# Nanobody replacements against a periplasmic polysaccharide export protein

A glutamine on a beta strand stands out among the valines, leucine and isoleucine of this binding site. The target is a periplasmic protein involved in polysaccharide export, possibly a single domain of it.

Target sequence: MTRIVEDEVPGDGHEWRYYRKRPVVIQAAKVRQRVEVETREGTVVAEPGDYLLIGVEGEVYPCDADIFEKTYDRVVRS

Starting nanobody: QVQLQESGGGLVQAGGSLRLSCAASGILLSENLLAWYRQTPGKQRERIAIITKLGTTIYVDSVKGRFTISRDDAKNTMYLQMNSLIPEDTAVYYCNLDRLTGDDAEEFWGRGTQVTVSS

In silico complex, binder last:
């Protein structure tokens, strides 16, 4: 069995490595009209049909509906 | 152990102002997602204002420009400043906290405070 032999992606003076993101629960809403949110990093805009997300550290960002629906599952409690 | 307690509600004339407070014990507000909700009889609760861990605020259109959510980390207290009140703002207002701990989520609620806006 061939082992994975490379710990890092080659780069231009930076040490690049592969990481796997830990799963987290976030809040999100599909927006029906354009939403603008002022953040420390500037204005975040979600267009109608996109999702507006609130991350675990309080970050606010948009996500295309197609991408969101392929990458998130709804967490439902009964 | 975790408790959220609203105060500052009451009767106010249209055009007036109120400031609601939500004092927390057993949990730090500054580390969590915070919101104000309101509910009128016969309707579902509506989330009207959010403040995130990073201080980003989000409002529904009906209160934007009139209401301001904020928090005082030293007092572990959240506020809702309500200006230019109209009778449609009459509701029970609830303090809400969502604690996200990686792959889990918990929510906590206050008991609510009545706001009545007379014409």
């Amino acid at each position: 069995m061939t082992r994975i032999v490379e710990d890092e992606v080659p780069g231009d003076g930076h040490e690049w490595r592969y990481y796997r993101k830990r799963p987290v629960v976030i809040q999100a809403a599909k927006v029906r009209q354009r939403v603008e949110v002022e953040t420390r990093e500037g204005t975040v805009v979600a267009e109608p049909g996109d999702y507006l997300l609130i991350g675990v550290e309080g970050e606010v960002y948009p996500c295309d509906a197609d991408i969101f629906e392929k990458t998130y599952d709804r967490v439902v409690r009964s | 152990q975790v408790q959220l307690q609203e105060s500052g509600g009451g009767l106010v004339q249209a055009g007036g102002s109120l400031r609601l407070s939500c004092a927390a014990s057993g949990i730090l507000l500054s580390e969590n997602l915070l919101a104000w909700y309101r509910q009128t009889p016969g309707k579902q609760r509506e989330r009207i204002a959010i403040i995130t861990k990073l201080g980003t605020t989000i409002y529904v259109d009906s209160v934007k420009g009139r209401f301001t959510i904020s928090r005082d980390d030293a007092k572990n207290t959240m506020y809702l400043q309500m200006n230019s009140l109209i009778p449609e703002d009459t509701a029970v207002y609830y303090c809400n906290l969502d604690r996200l701990t990686g792959d889990d989520a918990e929510e906590f609620w206050g008991r609510g405070t009545q706001v009545t806006v007379s014409s």

All structures and binding effects here come from prediction, not from laboratory measurement. Numbering runs sequentially along each chain rather than following an antibody scheme.

At the start, binder L33, R47 and D98 meet target Q27. CDR2 lies against target V37, I54 and E57 through V60, while CDR3 reaches target V25 and V56. Each step modifies the parent sequence, meaning the best design so far.

## Step 1: T to G at position 56, I to W at position 58

I'd call this pair a predicted loser for binding. In the parent's CDR2, T56 rests on target V60 and I58 on target V37, but the variant cannot be placed reliably. Glycine may leave a gap, or tryptophan may be too bulky.

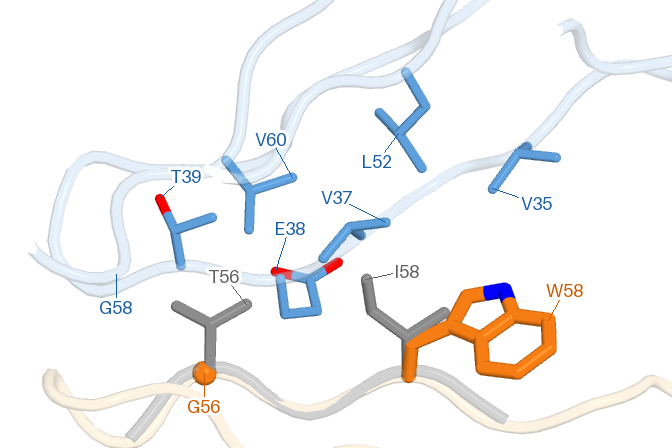
T to G at position 56 and I to W at position 58, overlaid on the earlier pose, with old side chains gray, new ones orange and target residues, including V37 and V60, blue. The close-ups each come from a single predicted structure, whose polar contacts are dashed; a bond that most other predictions lack is treated as absent in the text.

## Step 2: T to I at position 56, D to S at position 98

These replacements are predicted to benefit binding, and both carry forward. Binder I56 keeps target V60 and adds T39, plausibly because the larger, nonpolar side chain covers more surface. In CDR3, S98 hydrogen bonds to target Q27, as aspartate does. Either change could supply the gain.

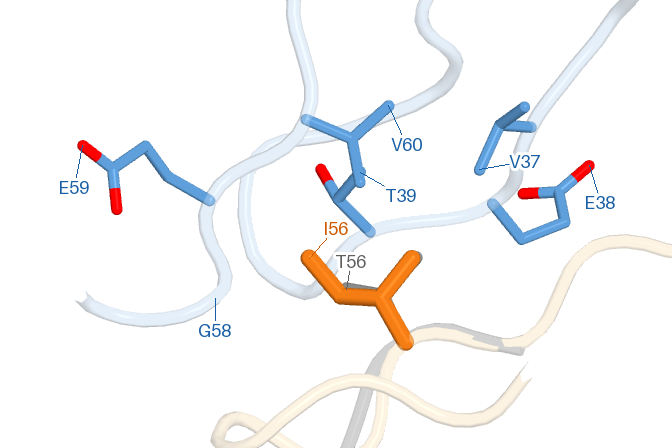
T to I at position 56, with target T39, E59 and V60.

## Step 3: K to N at position 53, L to K at position 54

There is reason to expect weaker binding, so the parent sequence stays. Its K53 forms a salt bridge with target E57, and its L54 covers target E57 through E59. The variant has no dependable pose, suggesting that shifting the positive charge along CDR2 cannot replace those contacts.

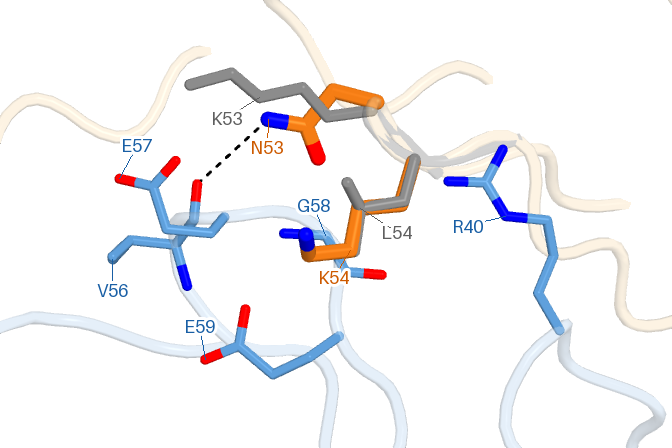
K to N at position 53 and L to K at position 54, with target E57 through E59.

## Step 4: S to D at position 98, G to E at position 102

I'd call this a loser in the prediction, and it is dropped. Binder D98 still bonds to target Q27. The backbone hydrogen bond to target V25 passes from binder G102 to T101, while E102 only grazes target R22 through V25. Binder L100 gains target I26, so CDR3 seems to shift, perhaps unfavorably.

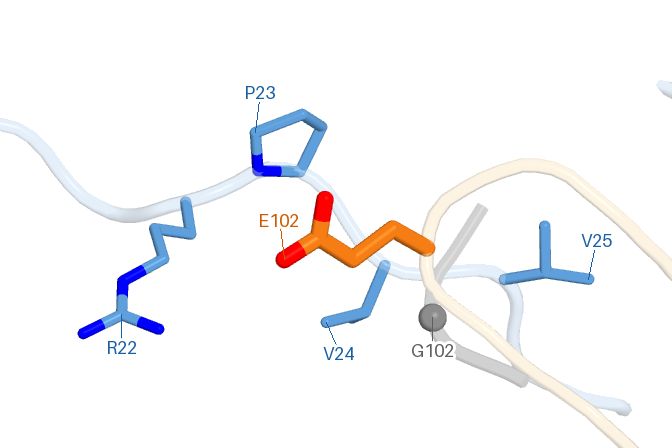
G to E at position 102, with target R22 through V25.

## Step 5: L to V at position 54, S to D at position 98

Relative to the parent sequence, which stays, this pair is predicted to harm binding. Binder L54 spans target E57 through E59, whereas the shorter valine reaches only G58. Binder D98 keeps the bond to target Q27 and adds a salt bridge to R77, apparently too little to compensate.

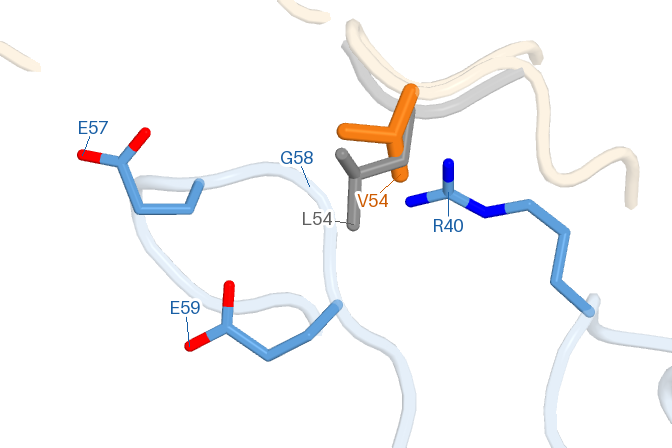
L to V at position 54, with target E57 through E59.

## Step 6: L to I at position 100, D to I at position 103

There is reason to expect stronger binding, and both replacements are kept. The old CDR3 side chains only brush the surface. Now I100 sits against target V25 and I103 against target P23, nonpolar partners that plausibly suit isoleucine. Binder K53 also gains a hydrogen bond to the target V56 backbone.

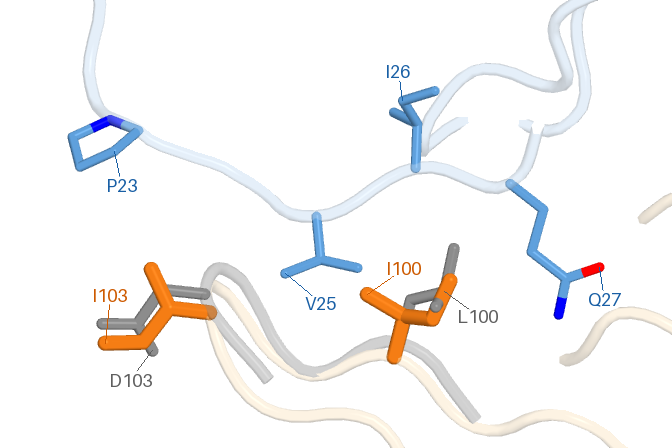
L to I at position 100 and D to I at position 103, with target P23 and V25.

## Step 7: T to E at position 101, A to I at position 105

I'd call this pair a predicted winner, and it carries forward. Binder A105 touches only target R77, while I105 reaches V25 and V75 too and bonds to R77 through its backbone. Elsewhere, binder I58 gains target I54, I103 gains target V25, and E107 forms a salt bridge with target R77. Position 101 makes no lasting contact either way, though its contribution cannot be excluded.

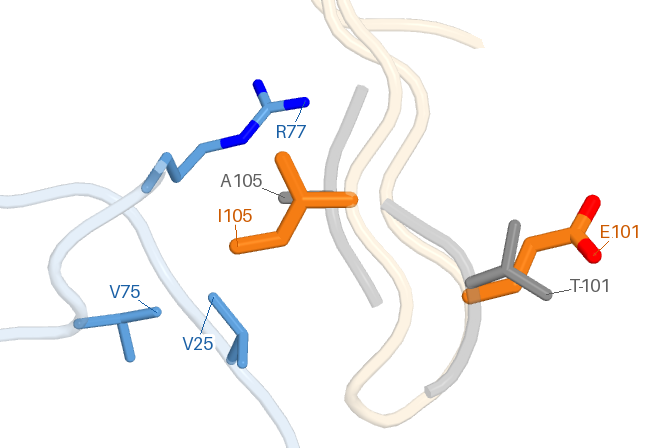
T to E at position 101 and A to I at position 105, with target V25, V75 and R77.

## Step 8: I to R at position 56, I to L at position 105

These replacements are predicted to be highly detrimental to binding and are discarded. Parent I56 lies on target T39, E59 and V60, and I105 on target V25, V75 and R77. No reliable complex emerges for the variant. Arginine's charge and length, or leucine's different branching, may spoil the fit.

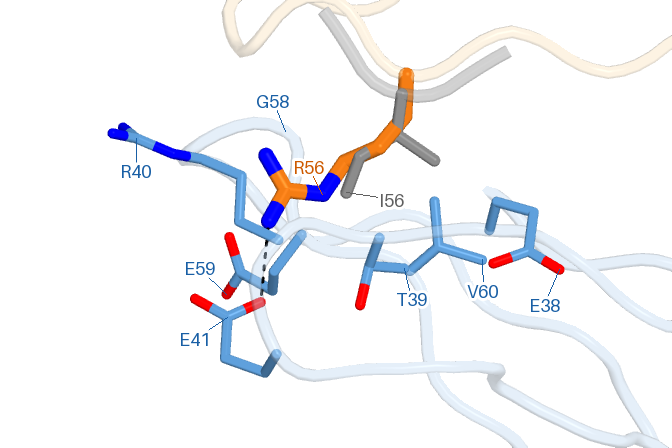
I to R at position 56, with target T39, E59 and V60.

## Step 9: T to D at position 52, I to L at position 56

There is reason to expect much weaker binding, so the parent sequence stands. Its T52 touches target I54 and G58 and hydrogen bonds to the G58 backbone. The variant's placement is uncertain. Aspartate may bury a charge there, and leucine may fit target T39, E59 and V60 less well.

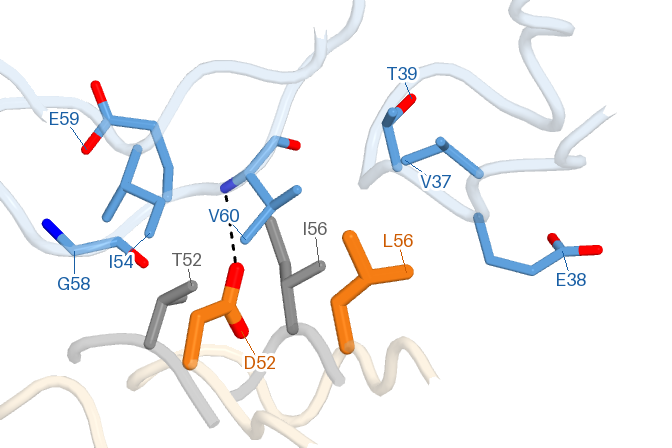
T to D at position 52 and I to L at position 56, with target I54, G58 and V60.

## Step 10: G to L at position 102, I to V at position 103

I'd call this a heavy loser for predicted binding, and it is set aside. Binder L102 retains the backbone bond to target V25, but V103 holds only target P23, losing V25. Binder I58 also loses target I54. Thinner packing or a loop deprived of glycine's flexibility could be responsible.

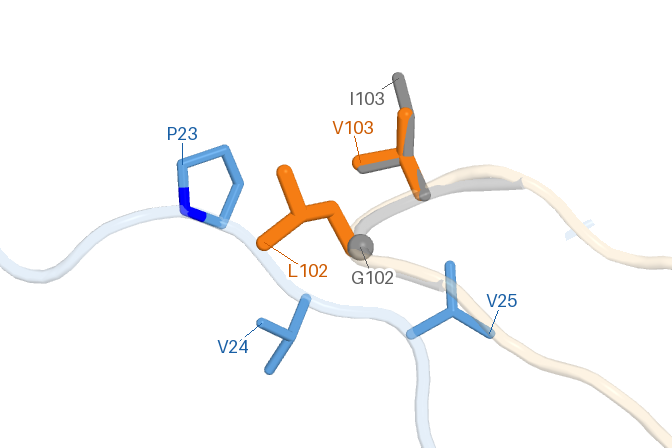
G to L at position 102 and I to V at position 103, with target P23 through V25.

## Step 11: I to L at position 100, I to D at position 103

This pair is predicted to damage binding severely, so both isoleucines remain. In the parent sequence they cover target P23 and V25, and reversing step 6 leaves no trustworthy pose. That supports the value of this nonpolar contact without separating the two positions.

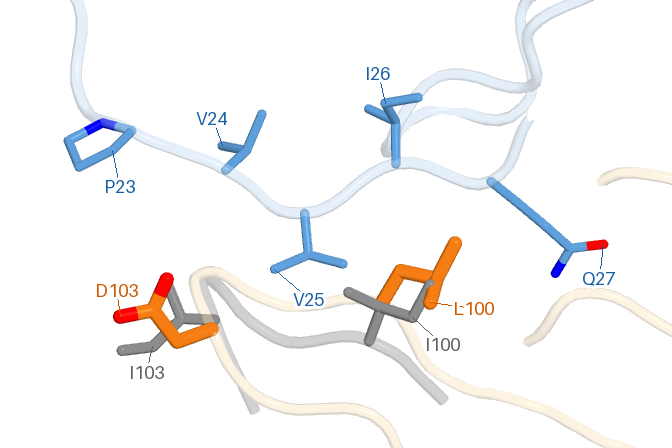
I to L at position 100 and I to D at position 103, with target P23 and V25.

## Step 12: I to M at position 50, I to F at position 100

There is reason to expect far weaker binding, and neither replacement is kept. Binder M50 preserves contact with target I54, and F100 touches target Q27 as well as V25. However, binder I58 loses target I54, I103 loses target V25, and I105 loses its backbone bond to target R77. The new side chains may displace their neighbors.

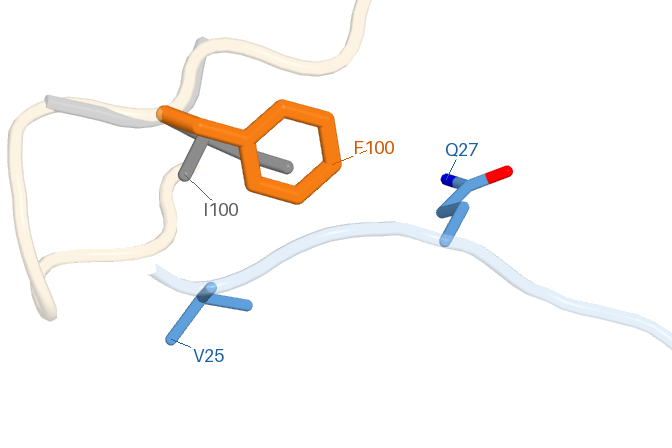
I to F at position 100, with target V25 and Q27.

## Step 13: I to T at position 50, G to E at position 55

I'd call this CDR2 pair a computed winner, and it joins the parent sequence. Binder T50 only skims target I54, where isoleucine makes firm contact, and position 55 has no stable partner before or after. Hydrogen bonds from binder D61 to target Q33 and from I105 to target R77 disappear. The contacts do not explain this gain.

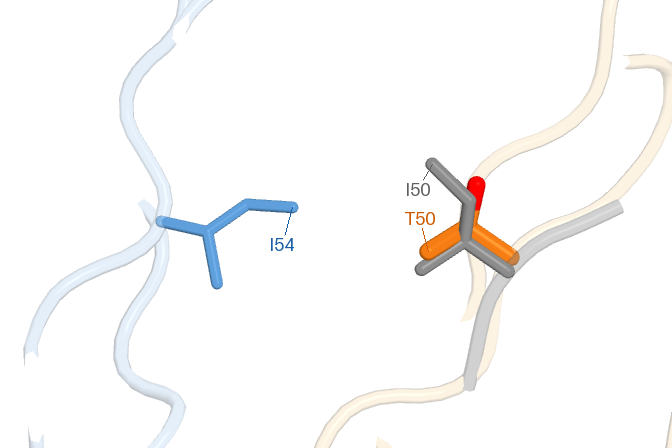
I to T at position 50, with target I54.

## Step 14: T to V at position 50, L to D at position 54

These replacements are modelled as detrimental to binding and are dropped. Position 50 still just brushes target I54. Binder D54 gains a salt bridge and backbone hydrogen bond with target R40 and keeps G58, but gives up E57 and E59. Binder D61 regains target Q33, while K53 loses its bond to target V56. The new polar contacts may not repay leucine's lost coverage.

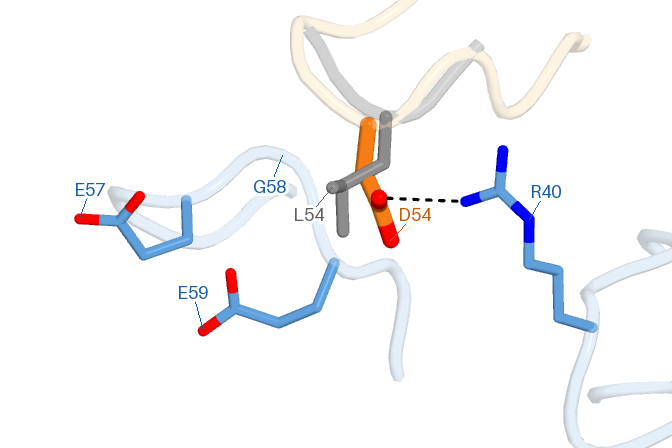
L to D at position 54, with target R40 and E57 through E59.

## Step 15: I to M at position 56, S to R at position 98

There is reason to expect a large drop in binding, so the parent sequence holds. Binder M56 keeps isoleucine's partners, but R98 lacks serine's hydrogen bond to target Q27. Binder I58 loses target V37 and I105 loses target V75, perhaps because the longer side chains push the surfaces apart.

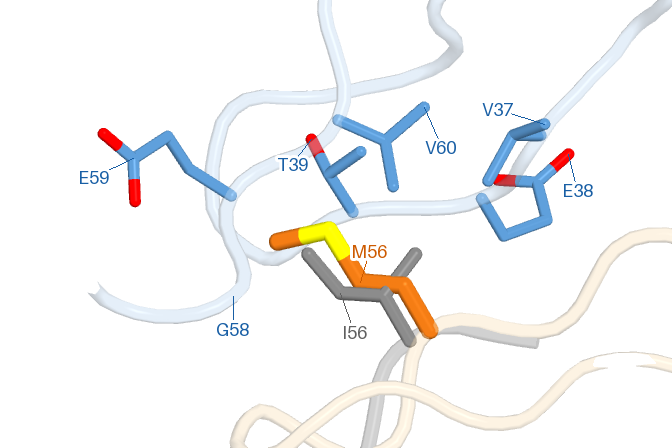
I to M at position 56, with target T39, E59 and V60.

## Step 16: K to I at position 53, I to R at position 56

I'd call this a predicted loser by a wide margin, and it is discarded. Parent K53 bonds to the target V56 backbone and leans on E57, while I56 covers target T39, E59 and V60. As in step 8, arginine at position 56 accompanies an unresolved pose, though losing lysine may also matter.

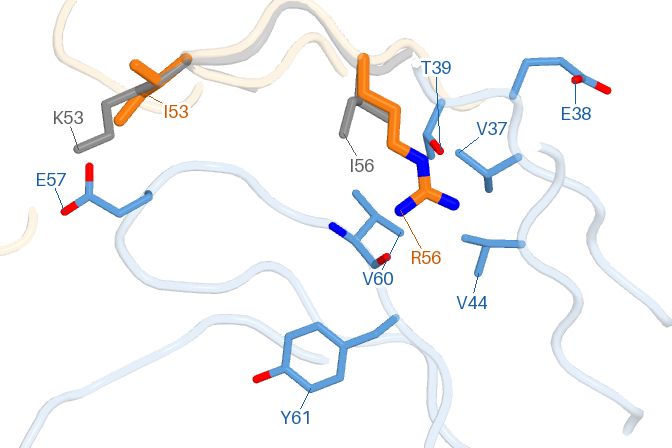
K to I at position 53 and I to R at position 56, overlaid on the earlier pose, with target T39, E57 and V60.

## Step 17: T to L at position 52, S to D at position 98

This pair is predicted to be strongly detrimental to binding, and neither replacement is kept. Parent T52 bonds to the target G58 backbone and S98 to target Q27, but the variant finds no convincing pose. Since D98 bonds to target Q27 in earlier designs, exchanging threonine's hydroxyl for leucine's bulk is a plausible but unproven cause.

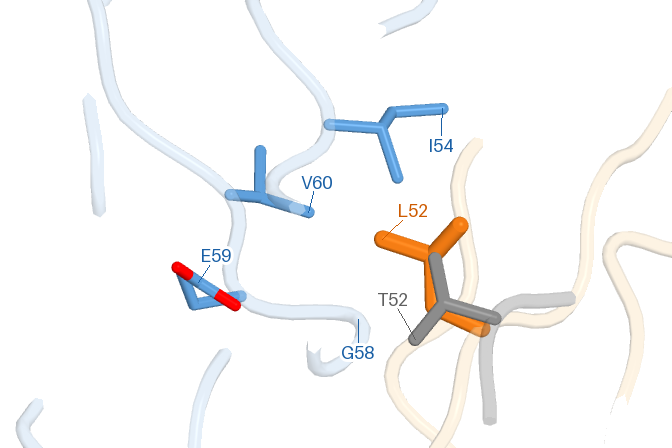
T to L at position 52, overlaid on the earlier pose, with target I54 and G58.

## The resulting design

The best design comes from step 13 and is predicted to bind far better than the start, with a confidently modelled interface. It carries T50, E55, I56, S98, I100, E101, I103 and I105.

Final sequence: QVQLQESGGGLVQAGGSLRLSCAASGILLSENLLAWYRQTPGKQRERIATITKLEITIYVDSVKGRFTISRDDAKNTMYLQMNSLIPEDTAVYYCNLSRIEGIDIEEFWGRGTQVTVSS

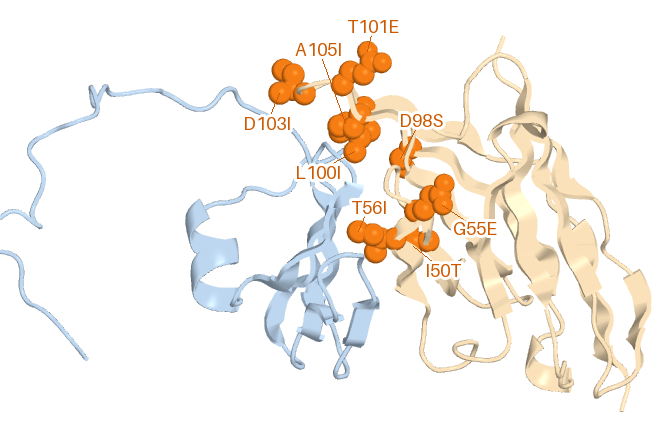
The final complex, with the target pale blue, the binder pale orange and side chains that differ from the start as orange spheres.

## What this target wants

In CDR3, the predictions favor branched, nonpolar side chains: I100, I103 and I105 together cover target P23, V25 and V75. Binder G102 supplies a backbone bond to target V25, and acidic E107 pairs with target R77. Target Q27 takes hydrogen bonds from binder R47 and the small, polar S98, with L33 alongside.

In CDR2, they favor T52 bonding to the target G58 backbone, K53 reaching target V56 and E57, and L54 spanning target E57 through E59. Nonpolar I56 and I58 cover the patch around target V37, T39 and V60. Binder T50 and E55 are favored together for reasons that remain unclear.

The predictions disfavor variants with arginine at binder position 56 or 98, aromatic rings at 58 or 100, or replacements of T52, L54 or G102. Because every step changes two positions, each of these preferences is an inference. Avoid trading close packing for a new salt bridge, since predicted binding falls in both variants that make that exchange.